The starting design, a 66-residue minibinder, covered a largely hydrophobic surface of helix, strand and loop on its target, a carboxypeptidase B-like protein from Anopheles cruzii. All structures and binding effects reported here were computed, and none was measured.

Target sequence: DYMWEFSSNACSDSYAGTAAFSELETQALNRVMQQYASSMVLYLAVHTYGDMILYPYGYAWPFIPVSNQAAHIALGEQARSAVSAVGGPLYVVGNSAEILYTATGCSDDYAAGVIGSRFAFTLELTGGGSTGFDLPASQIMAVASQTFQIFRTMANNA

Starting binder sequence: VLDLHFVKDVPVVADDGDEQTLRISNDVESVTMTADDDPDDPDAYRLTMTVRFGGETFTQSDRIPK

Co-folded model of the target and the binder:
């Protein structure tokens, strides 16, 4: 099964084990992830913004490599190429803690480290406007199309 | 490579029905992803992404392997 998760919140303390899953959304997501643990191949936490394809682990610095880091990099680079091929920006492919910042409790770290998903990424999509969230309608379609290329490419090549 | 299966985008994950967890823009009402059997290829799913904003709907789809 493919599992897709969309969130405006990059991480939750609930995944770090500092508190039990305290939000209904994180509790429901964990339930689904555990149901598919034996078969999860690709997990995507999709957020805005930054033009970034981020691979685990992000909870510590210096970062701890996910066990199949080279495969994550290769898949991320394929997705980056697919976005570029349709005229999108050049996404940065890199480790979450190195490229963005350290954060505990992120769902992609949980998917990779606890659930055992073969691939797990956090995506930070193209933003717009002064806050990064003010894309005009004409750019919404472009960003959605670029996002679809990431999803399709990763699903095809995972 | 292990077989990839869609977990359909069912409200079970966000039982509030809030499909706008992905905020491309403040004007986006929802983003959904589904994977159904491809009517033309029994070895594939049809991956579909639908974005609703400003009363409009934007849809893209393509096949992906089962």
């Amino acid at each position: 099964d493919y599992m897709w998760e969309f969130s405006s919140n990059a991480c939750s303390d609930s995944y770090a084990g500092t508190a039990a899953f305290s939000e209904l959304e994180t509790q429901a997501l964990n339930r689904v992830m555990q149901q598919y643990a034996s078969s999860m191949v690709l997990y995507l936490a999709v957020h805005t913004y930054g033009d970034m394809i981020l691979y685990p682990y992000g909870y510590a610095w210096p970062f701890i490599p996910v066990s199949n880091q080279a495969a994550h990099i290769a898949l991320g680079e394929q997705a980056r190429s697919a976005v570029s091929a349709v005229g999108g920006p050049l996404y940065v492919v890199g480790n979450s803690a190195e490229i963005l910042y350290t954060a505990t409790g992120c769902s992609d770290d949980y998917a990779a480290g606890v659930i055992g998903s073969r691939f797990a990424f956090t995506l930070e999509l193209t933003g717009g406007g002064s806050t990064g969230f003010d894309l005009p309608a004409s750019q919404i379609m472009a960003v959605a199309s670029q996002t679809f290329q990431i999803f399709r490419t990763m699903a095809n090549n995972a | 490579v292990l077989d990839l299966h869609f977990v359909k985008d069912v409200p079970v994950v966000a039982d509030d029905g809030d499909e706008q967890t992905l905020r491309i823009s403040n004007d986006v009402e929802s983003v959904t992803m589904t994977a159904d059997d491809d009517p033309d290829d029994p070895d594939a799913y049809r991956l579909t992404m639908t974005v609703r904003f400003g009363g409009e709907t934007f849809t893209q789809s393509d096949r992906i392997p089962k």

Predicted affinity after mutating binder phenylalanine 58 to glutamate stood about level with that of the starting design, which remained the current lead. Phe58, in the fifth strand, had rested on target Met141, Ala144 and Ser145. The mutant had no reliable pose, so the tie was weak evidence that this patch tolerates a charge.

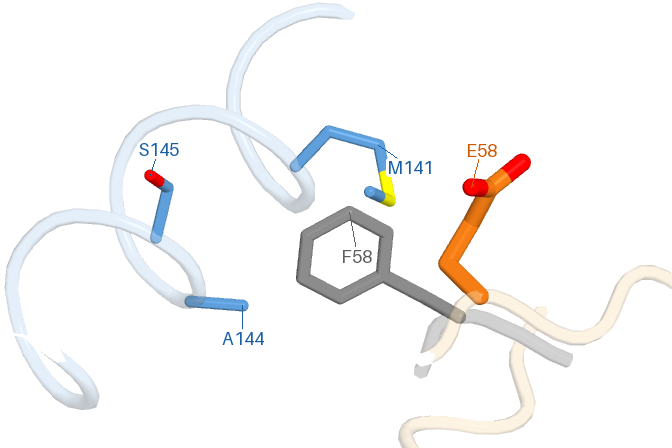
Phenylalanine 58 to glutamate beside target Met141, Ala144 and Ser145, with the old side chain gray, the new one orange and target residues blue. Dashes in these pictures mark polar contacts in a single prediction; the text counts only contacts that most of the models share.

Histidine 5 to isoleucine probably left the binder holding the target more tightly, as modelled, and was carried forward. In the first strand, His5 had touched target Asp1 and formed a backbone hydrogen bond with Tyr2. The pose shifted: Ile5 lay against target Val32, Met33, Met40 and Tyr43, and binder Leu2 paired its backbone with target Val46. A branched nonpolar side chain apparently suited this hydrophobic site.

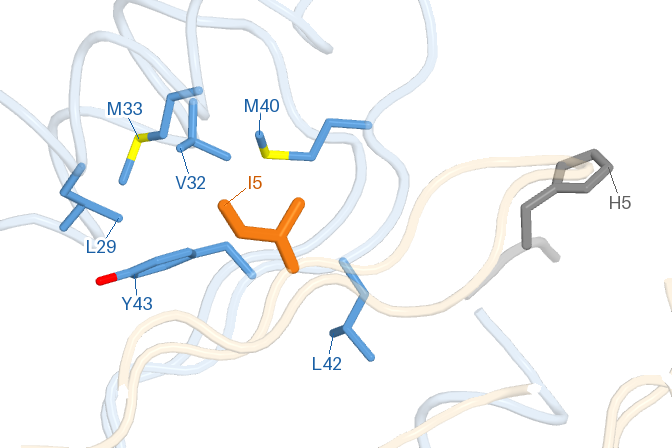
Histidine 5 to isoleucine near target Val32, Met33, Met40 and Tyr43, with the old binder laid onto the new pose.

In silico, asparagine 26 to aspartate with isoleucine 64 to lysine lowered affinity sharply. Loop residue Asn26 had hydrogen-bonded to target Phe133 and Asp134, and Ile64 had contacted target Ala155. No dependable pose emerged. Repulsion from target Asp134 was a plausible cause, but the two mutations were not separated.

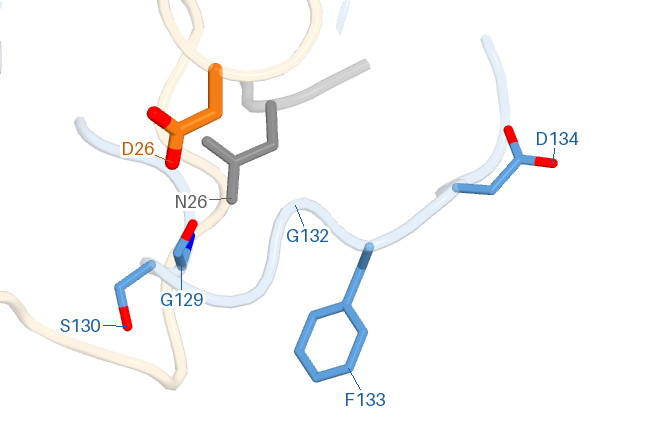
Asparagine 26 to aspartate near target Phe133 and Asp134.

Judged against the current lead, leucine 2 to glutamine conferred diminished predicted binding. Gln2 kept the backbone hydrogen bond to target Val46 but lost leucine's packing against Val46 and Phe151, suggesting that a polar amide fitted this nonpolar spot poorly.

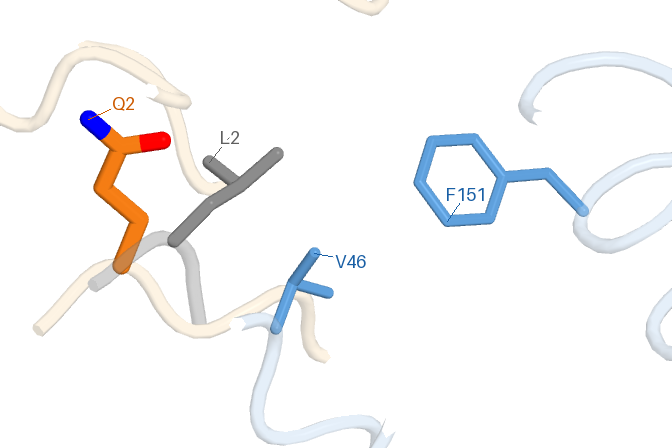
Leucine 2 to glutamine beside target Val46 and Phe151.

Computed affinity after valine 7 to phenylalanine with valine 10 to glutamine stood above that of the current lead, and both were retained. Val7 had reached target Tyr36 and Ser39, and the larger ring added Val32 and Met40. Position 10, previously without a stable contact, now met target Tyr36. Either mutation could have contributed.

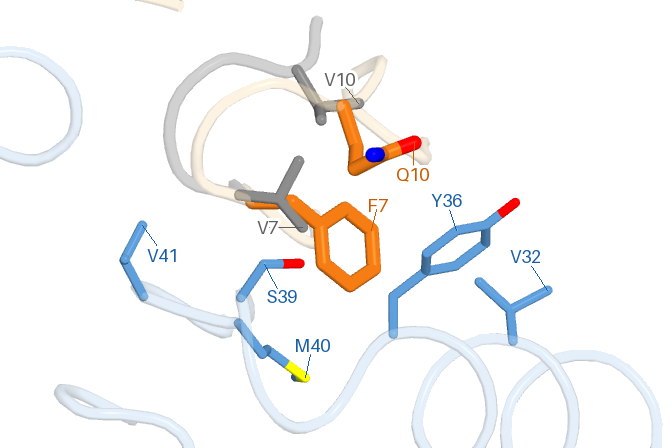
Valine 7 to phenylalanine and valine 10 to glutamine near target Val32, Tyr36, Ser39 and Met40.

Leucine 4 to phenylalanine, glutamine 10 to leucine and arginine 23 to methionine together left the modelled binding much weaker. Phe4 kept leucine's contacts with target Leu44 and Phe151 and added Val46, but the pose moved. Leu10 no longer reached target Tyr36, and Met23 lacked the backbone hydrogen bond that Arg23 had made to target Thr48. No single mutation could be blamed.

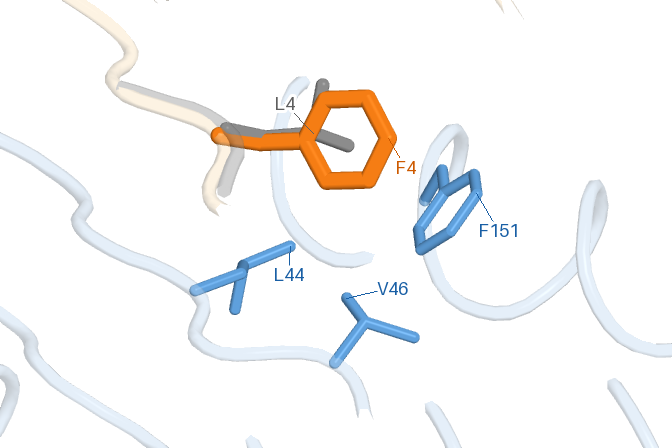
Leucine 4 to phenylalanine beside target Leu44, Val46 and Phe151.

In silico, leucine 4 to tyrosine, leucine 22 to glutamate and proline 65 to alanine reduced affinity greatly. The pose shifted, and Tyr4 touched only target Val46, giving up the backbone pairing with Leu44. Glu22 lost leucine's contacts with target Val46, His47 and Leu125, while Ala65 replaced packing on target Asn156 with a backbone hydrogen bond. Bulk at position 4 and charge at position 22 were both plausible causes.

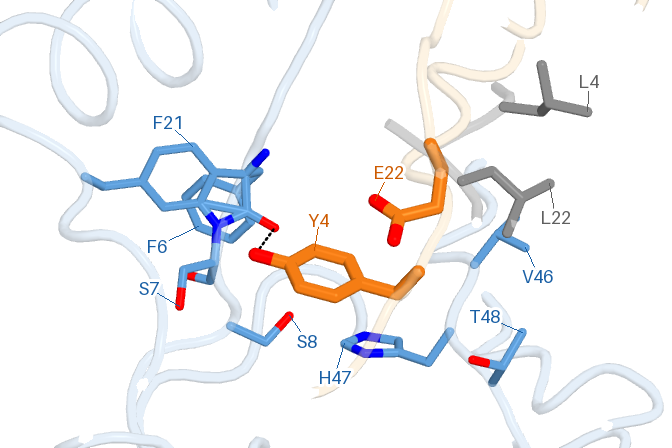
Leucine 4 to tyrosine and leucine 22 to glutamate near target Val46, His47 and Thr48, with the old binder laid onto the new pose.

Relative to the current lead, phenylalanine 7 to arginine with lysine 8 to arginine gave poorer predicted binding. Arg8 preserved the backbone hydrogen bond to target Ser39. Arg7 still touched target Tyr36 and Ser39 but not Val32 or Met40, nonpolar partners that presumably suited a charged group less well.

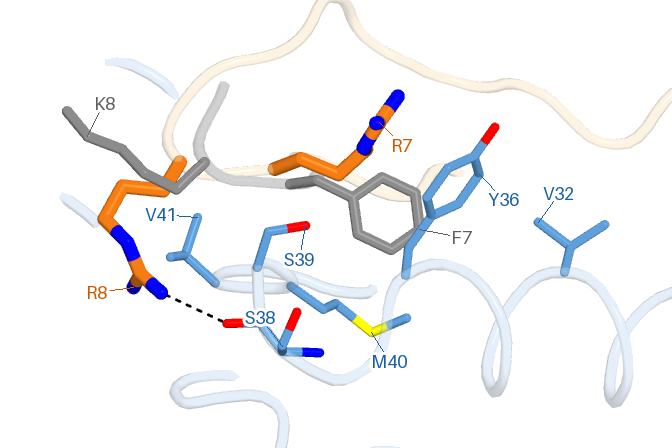
Phenylalanine 7 to arginine and lysine 8 to arginine near target Val32, Tyr36, Ser39 and Met40.

Predicted affinity after methionine 49 to tyrosine fell below that of the current lead. Both side chains, projecting from the fourth strand, contacted target Ala144, Thr147, Phe148 and Phe151. However, binder Leu2, Leu22 and Ile24 each lost a contact, so the rigid ring may have displaced packing that flexible methionine allowed.

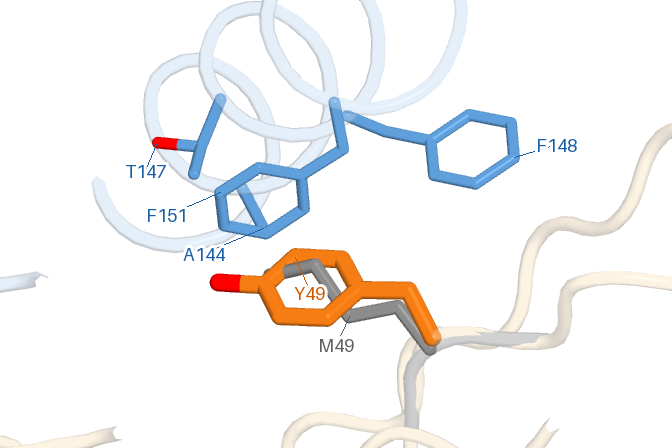
Methionine 49 to tyrosine against target Ala144, Thr147, Phe148 and Phe151.

Leucine 2 to isoleucine probably loosened binding, according to the prediction. Like glutamine, isoleucine kept the backbone bond to target Val46 but lost the packing against Val46 and Phe151. Leucine's shape therefore seemed to matter as well as its hydrophobicity.

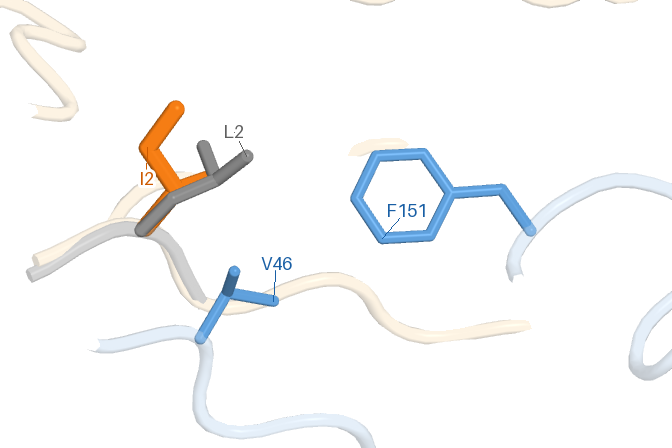
Leucine 2 to isoleucine beside target Val46 and Phe151.

In silico, serine 25 to tyrosine lowered affinity severely. Ser25 had hydrogen-bonded to the backbone of target Leu135 and touched Ile140. Tyr25 instead bonded to the backbone of target Thr126 and contacted Thr48, Leu125, Leu135 and Val143. Binder Leu22 lost its hold on target Val46, His47 and Leu125, suggesting that the ring had crowded it out.

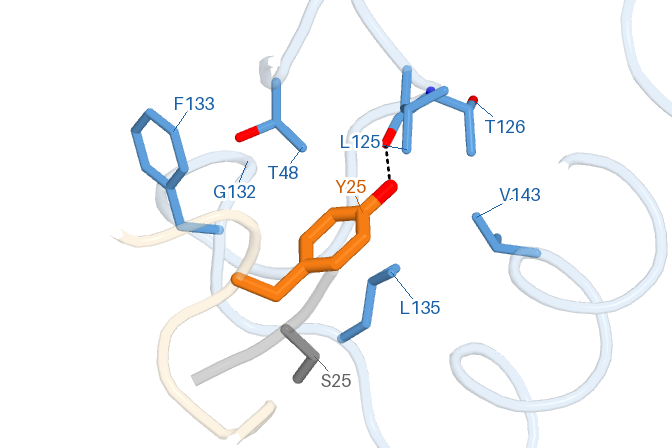
Serine 25 to tyrosine among target Thr48, Leu125, Thr126, Leu135 and Val143.

Judged against the current lead, aspartate 3 to histidine conferred improved predicted binding and was kept. Asp3 had contacted target Leu29 and hydrogen-bonded to Tyr43, whereas His3 touched only Leu29. The contacts did not explain the gain, although removing a charge beside a nonpolar residue may have helped.

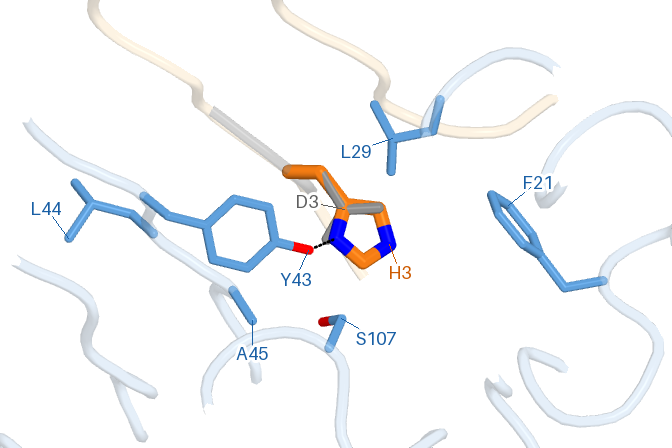
Aspartate 3 to histidine near target Leu29 and Tyr43.

Computed affinity after phenylalanine 7 to methionine, tyrosine 45 to arginine and proline 65 to serine stood below that of the current lead. Met7 retained target Tyr36 and Ser39 but lost Val32 and Met40. Position 45 made no lasting target contact in either form, and Ser65 hydrogen-bonded to target Asn156, which proline had simply touched. Reduced packing at position 7 was one possible cause.

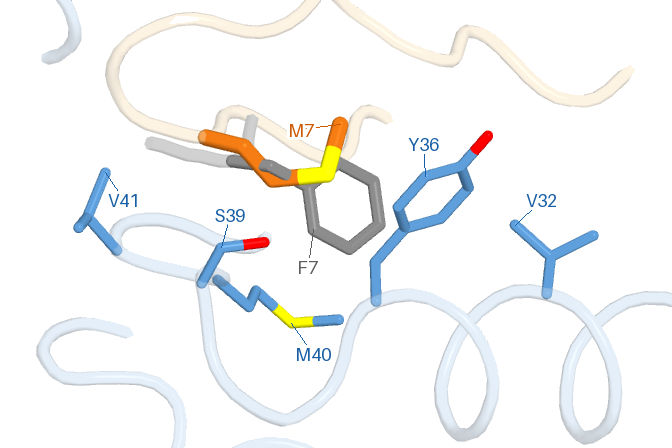
Phenylalanine 7 to methionine near target Val32, Tyr36, Ser39 and Met40.

Aspartate 27 to glutamate, phenylalanine 58 to asparagine and aspartate 62 to asparagine left the modelled binding far weaker. Position 27 only grazed the target before and after. Asn58 kept target Met141 but lost Ala144 and Ser145, and neutral Asn62 forfeited the salt bridge to target Arg152. That lost charge pair was a reasonable suspect, but it was not tested alone.

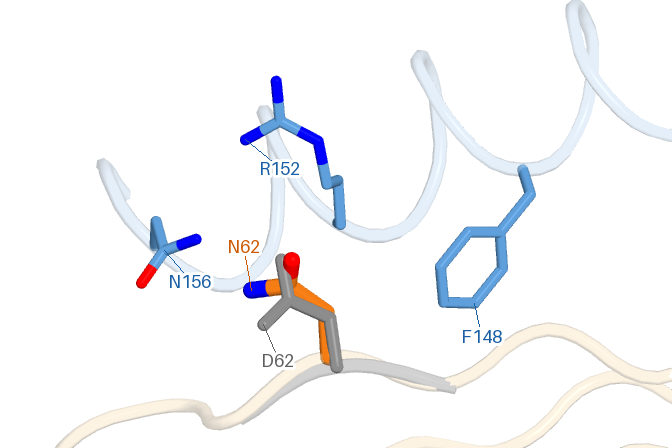
Aspartate 62 to asparagine beside target Phe148, Arg152 and Asn156.

In silico, phenylalanine 7 to methionine on its own lowered affinity. Met7 again touched target Tyr36 and Ser39 without reaching Val32 or Met40, and binder Gln10 lost its contact with target Tyr36. In this background, the ring appeared to fill the site better.

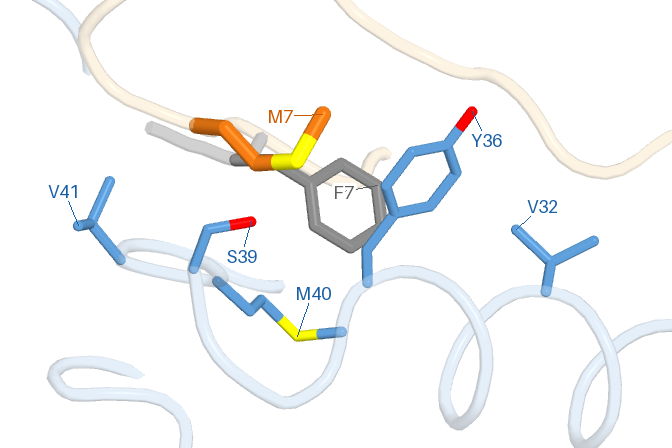
Phenylalanine 7 to methionine beside target Val32, Tyr36, Ser39 and Met40.

Compared with the current lead, phenylalanine 7 to methionine, proline 11 to leucine and threonine 21 to proline conferred stronger predicted binding, and all three were carried forward. Met7 lost target Val32 but this time kept Met40, along with Tyr36 and Ser39. Position 11 still had no stable target contact, and Pro21 newly brushed target Val46. Binder Val1, Leu4 and Phe6 gained contacts with target Ala45, Val46 and Leu44, respectively, although Leu2 lost target Phe151. Because methionine alone had been unfavorable, the gain presumably depended on one or both accompanying mutations, perhaps through backbone shape.

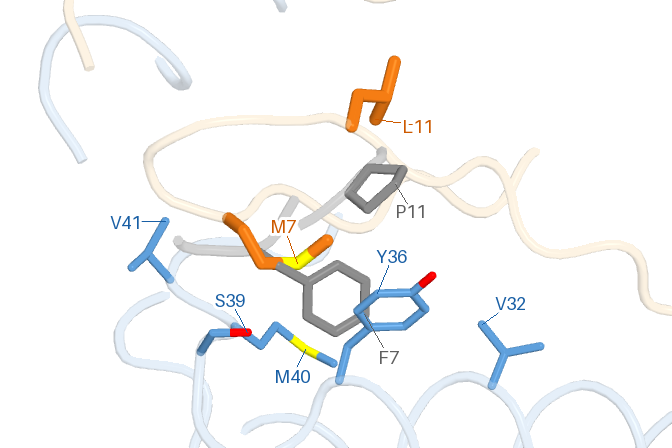
Phenylalanine 7 to methionine and proline 11 to leucine, with target Val32, Tyr36, Ser39 and Met40.

Predicted affinity after proline 65 to leucine stood roughly level with that of the current lead, so proline stayed. A marginal contact with target Asn156 became a backbone hydrogen bond, which apparently mattered little so near the binder's end.

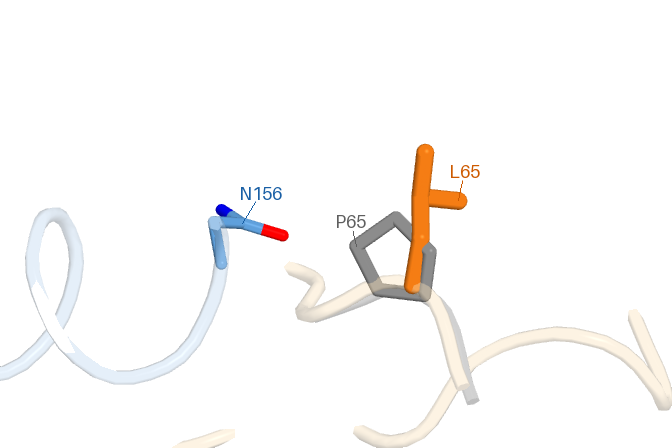
Proline 65 to leucine beside target Asn156.

Phenylalanine 6 to alanine, isoleucine 24 to lysine and serine 61 to glutamate probably weakened binding greatly, as computed. Phe6 had paired its backbone with target Val41 and Leu42 and packed against Leu42, Leu44 and Ala155. Ile24 had backbone-bonded to and rested on target Leu135, while Ser61 only skimmed target Phe148. With no trustworthy pose for the mutant, the loss of two hydrophobic anchors remained a conjectural explanation.

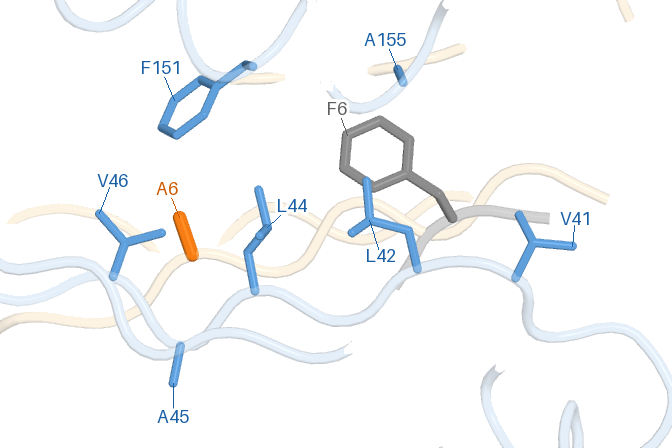
Phenylalanine 6 to alanine near target Leu42, Leu44 and Ala155, with the variant laid onto the earlier design's pose.

In silico, isoleucine 24 to valine with phenylalanine 53 to methionine reduced affinity. Val24 lost the backbone hydrogen bond to target Leu135 and made only glancing contacts, while Met53 kept target Ile140 but lost Met141. Binder Asn26 also lost contacts with target Asp134. Either smaller side chain may have underfilled its site.

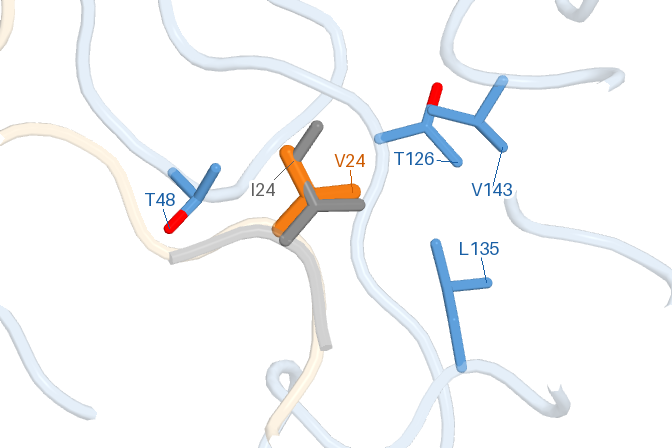
Isoleucine 24 to valine near target Thr48 and Leu135.

The best design overall carried His3, Ile5, Met7, Gln10, Leu11 and Pro21 in place of the starting residues. Its predicted binding was far better than that of the starting design, and its interface was modelled with confidence.

Final binder sequence: VLHLIFMKDQLVVADDGDEQPLRISNDVESVTMTADDDPDDPDAYRLTMTVRFGGETFTQSDRIPK

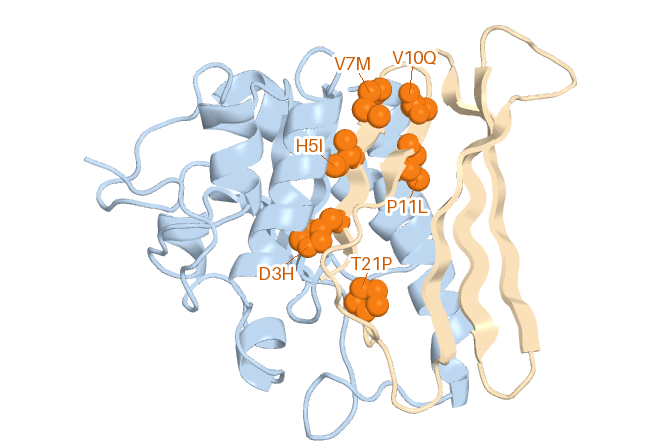
The final complex, with the target pale blue, the binder pale orange and side chains that differ from the start as orange spheres.

Overall, the predictions favored a first strand paired with target Val41 to Val46 through the backbones of binder Leu2, Leu4 and Phe6. Single mutations supported leucine at position 2, histidine over aspartate at 3, and isoleucine at 5 against target Val32, Met40 and Tyr43. Position 7 suited a large nonpolar side chain, phenylalanine or methionine depending on the background. In the binder loop, the favored designs kept hydrophobic Leu22 and Ile24, a small Ser25, and neutral Asn26 bonded to target Asp134. Against the target helix, they used flexible Met49 at Phe148 and Phe151, aromatic Phe53 at Ile140 and Met141, and acidic Asp62 opposite Arg152. The predictions disfavored tyrosine at binder positions 25 and 49. Less certainly, since these mutations came in combinations, they disfavored rings at 4, charges at 7, 22, 24 and 26, a small side chain at 6, and loss of the charge at 62.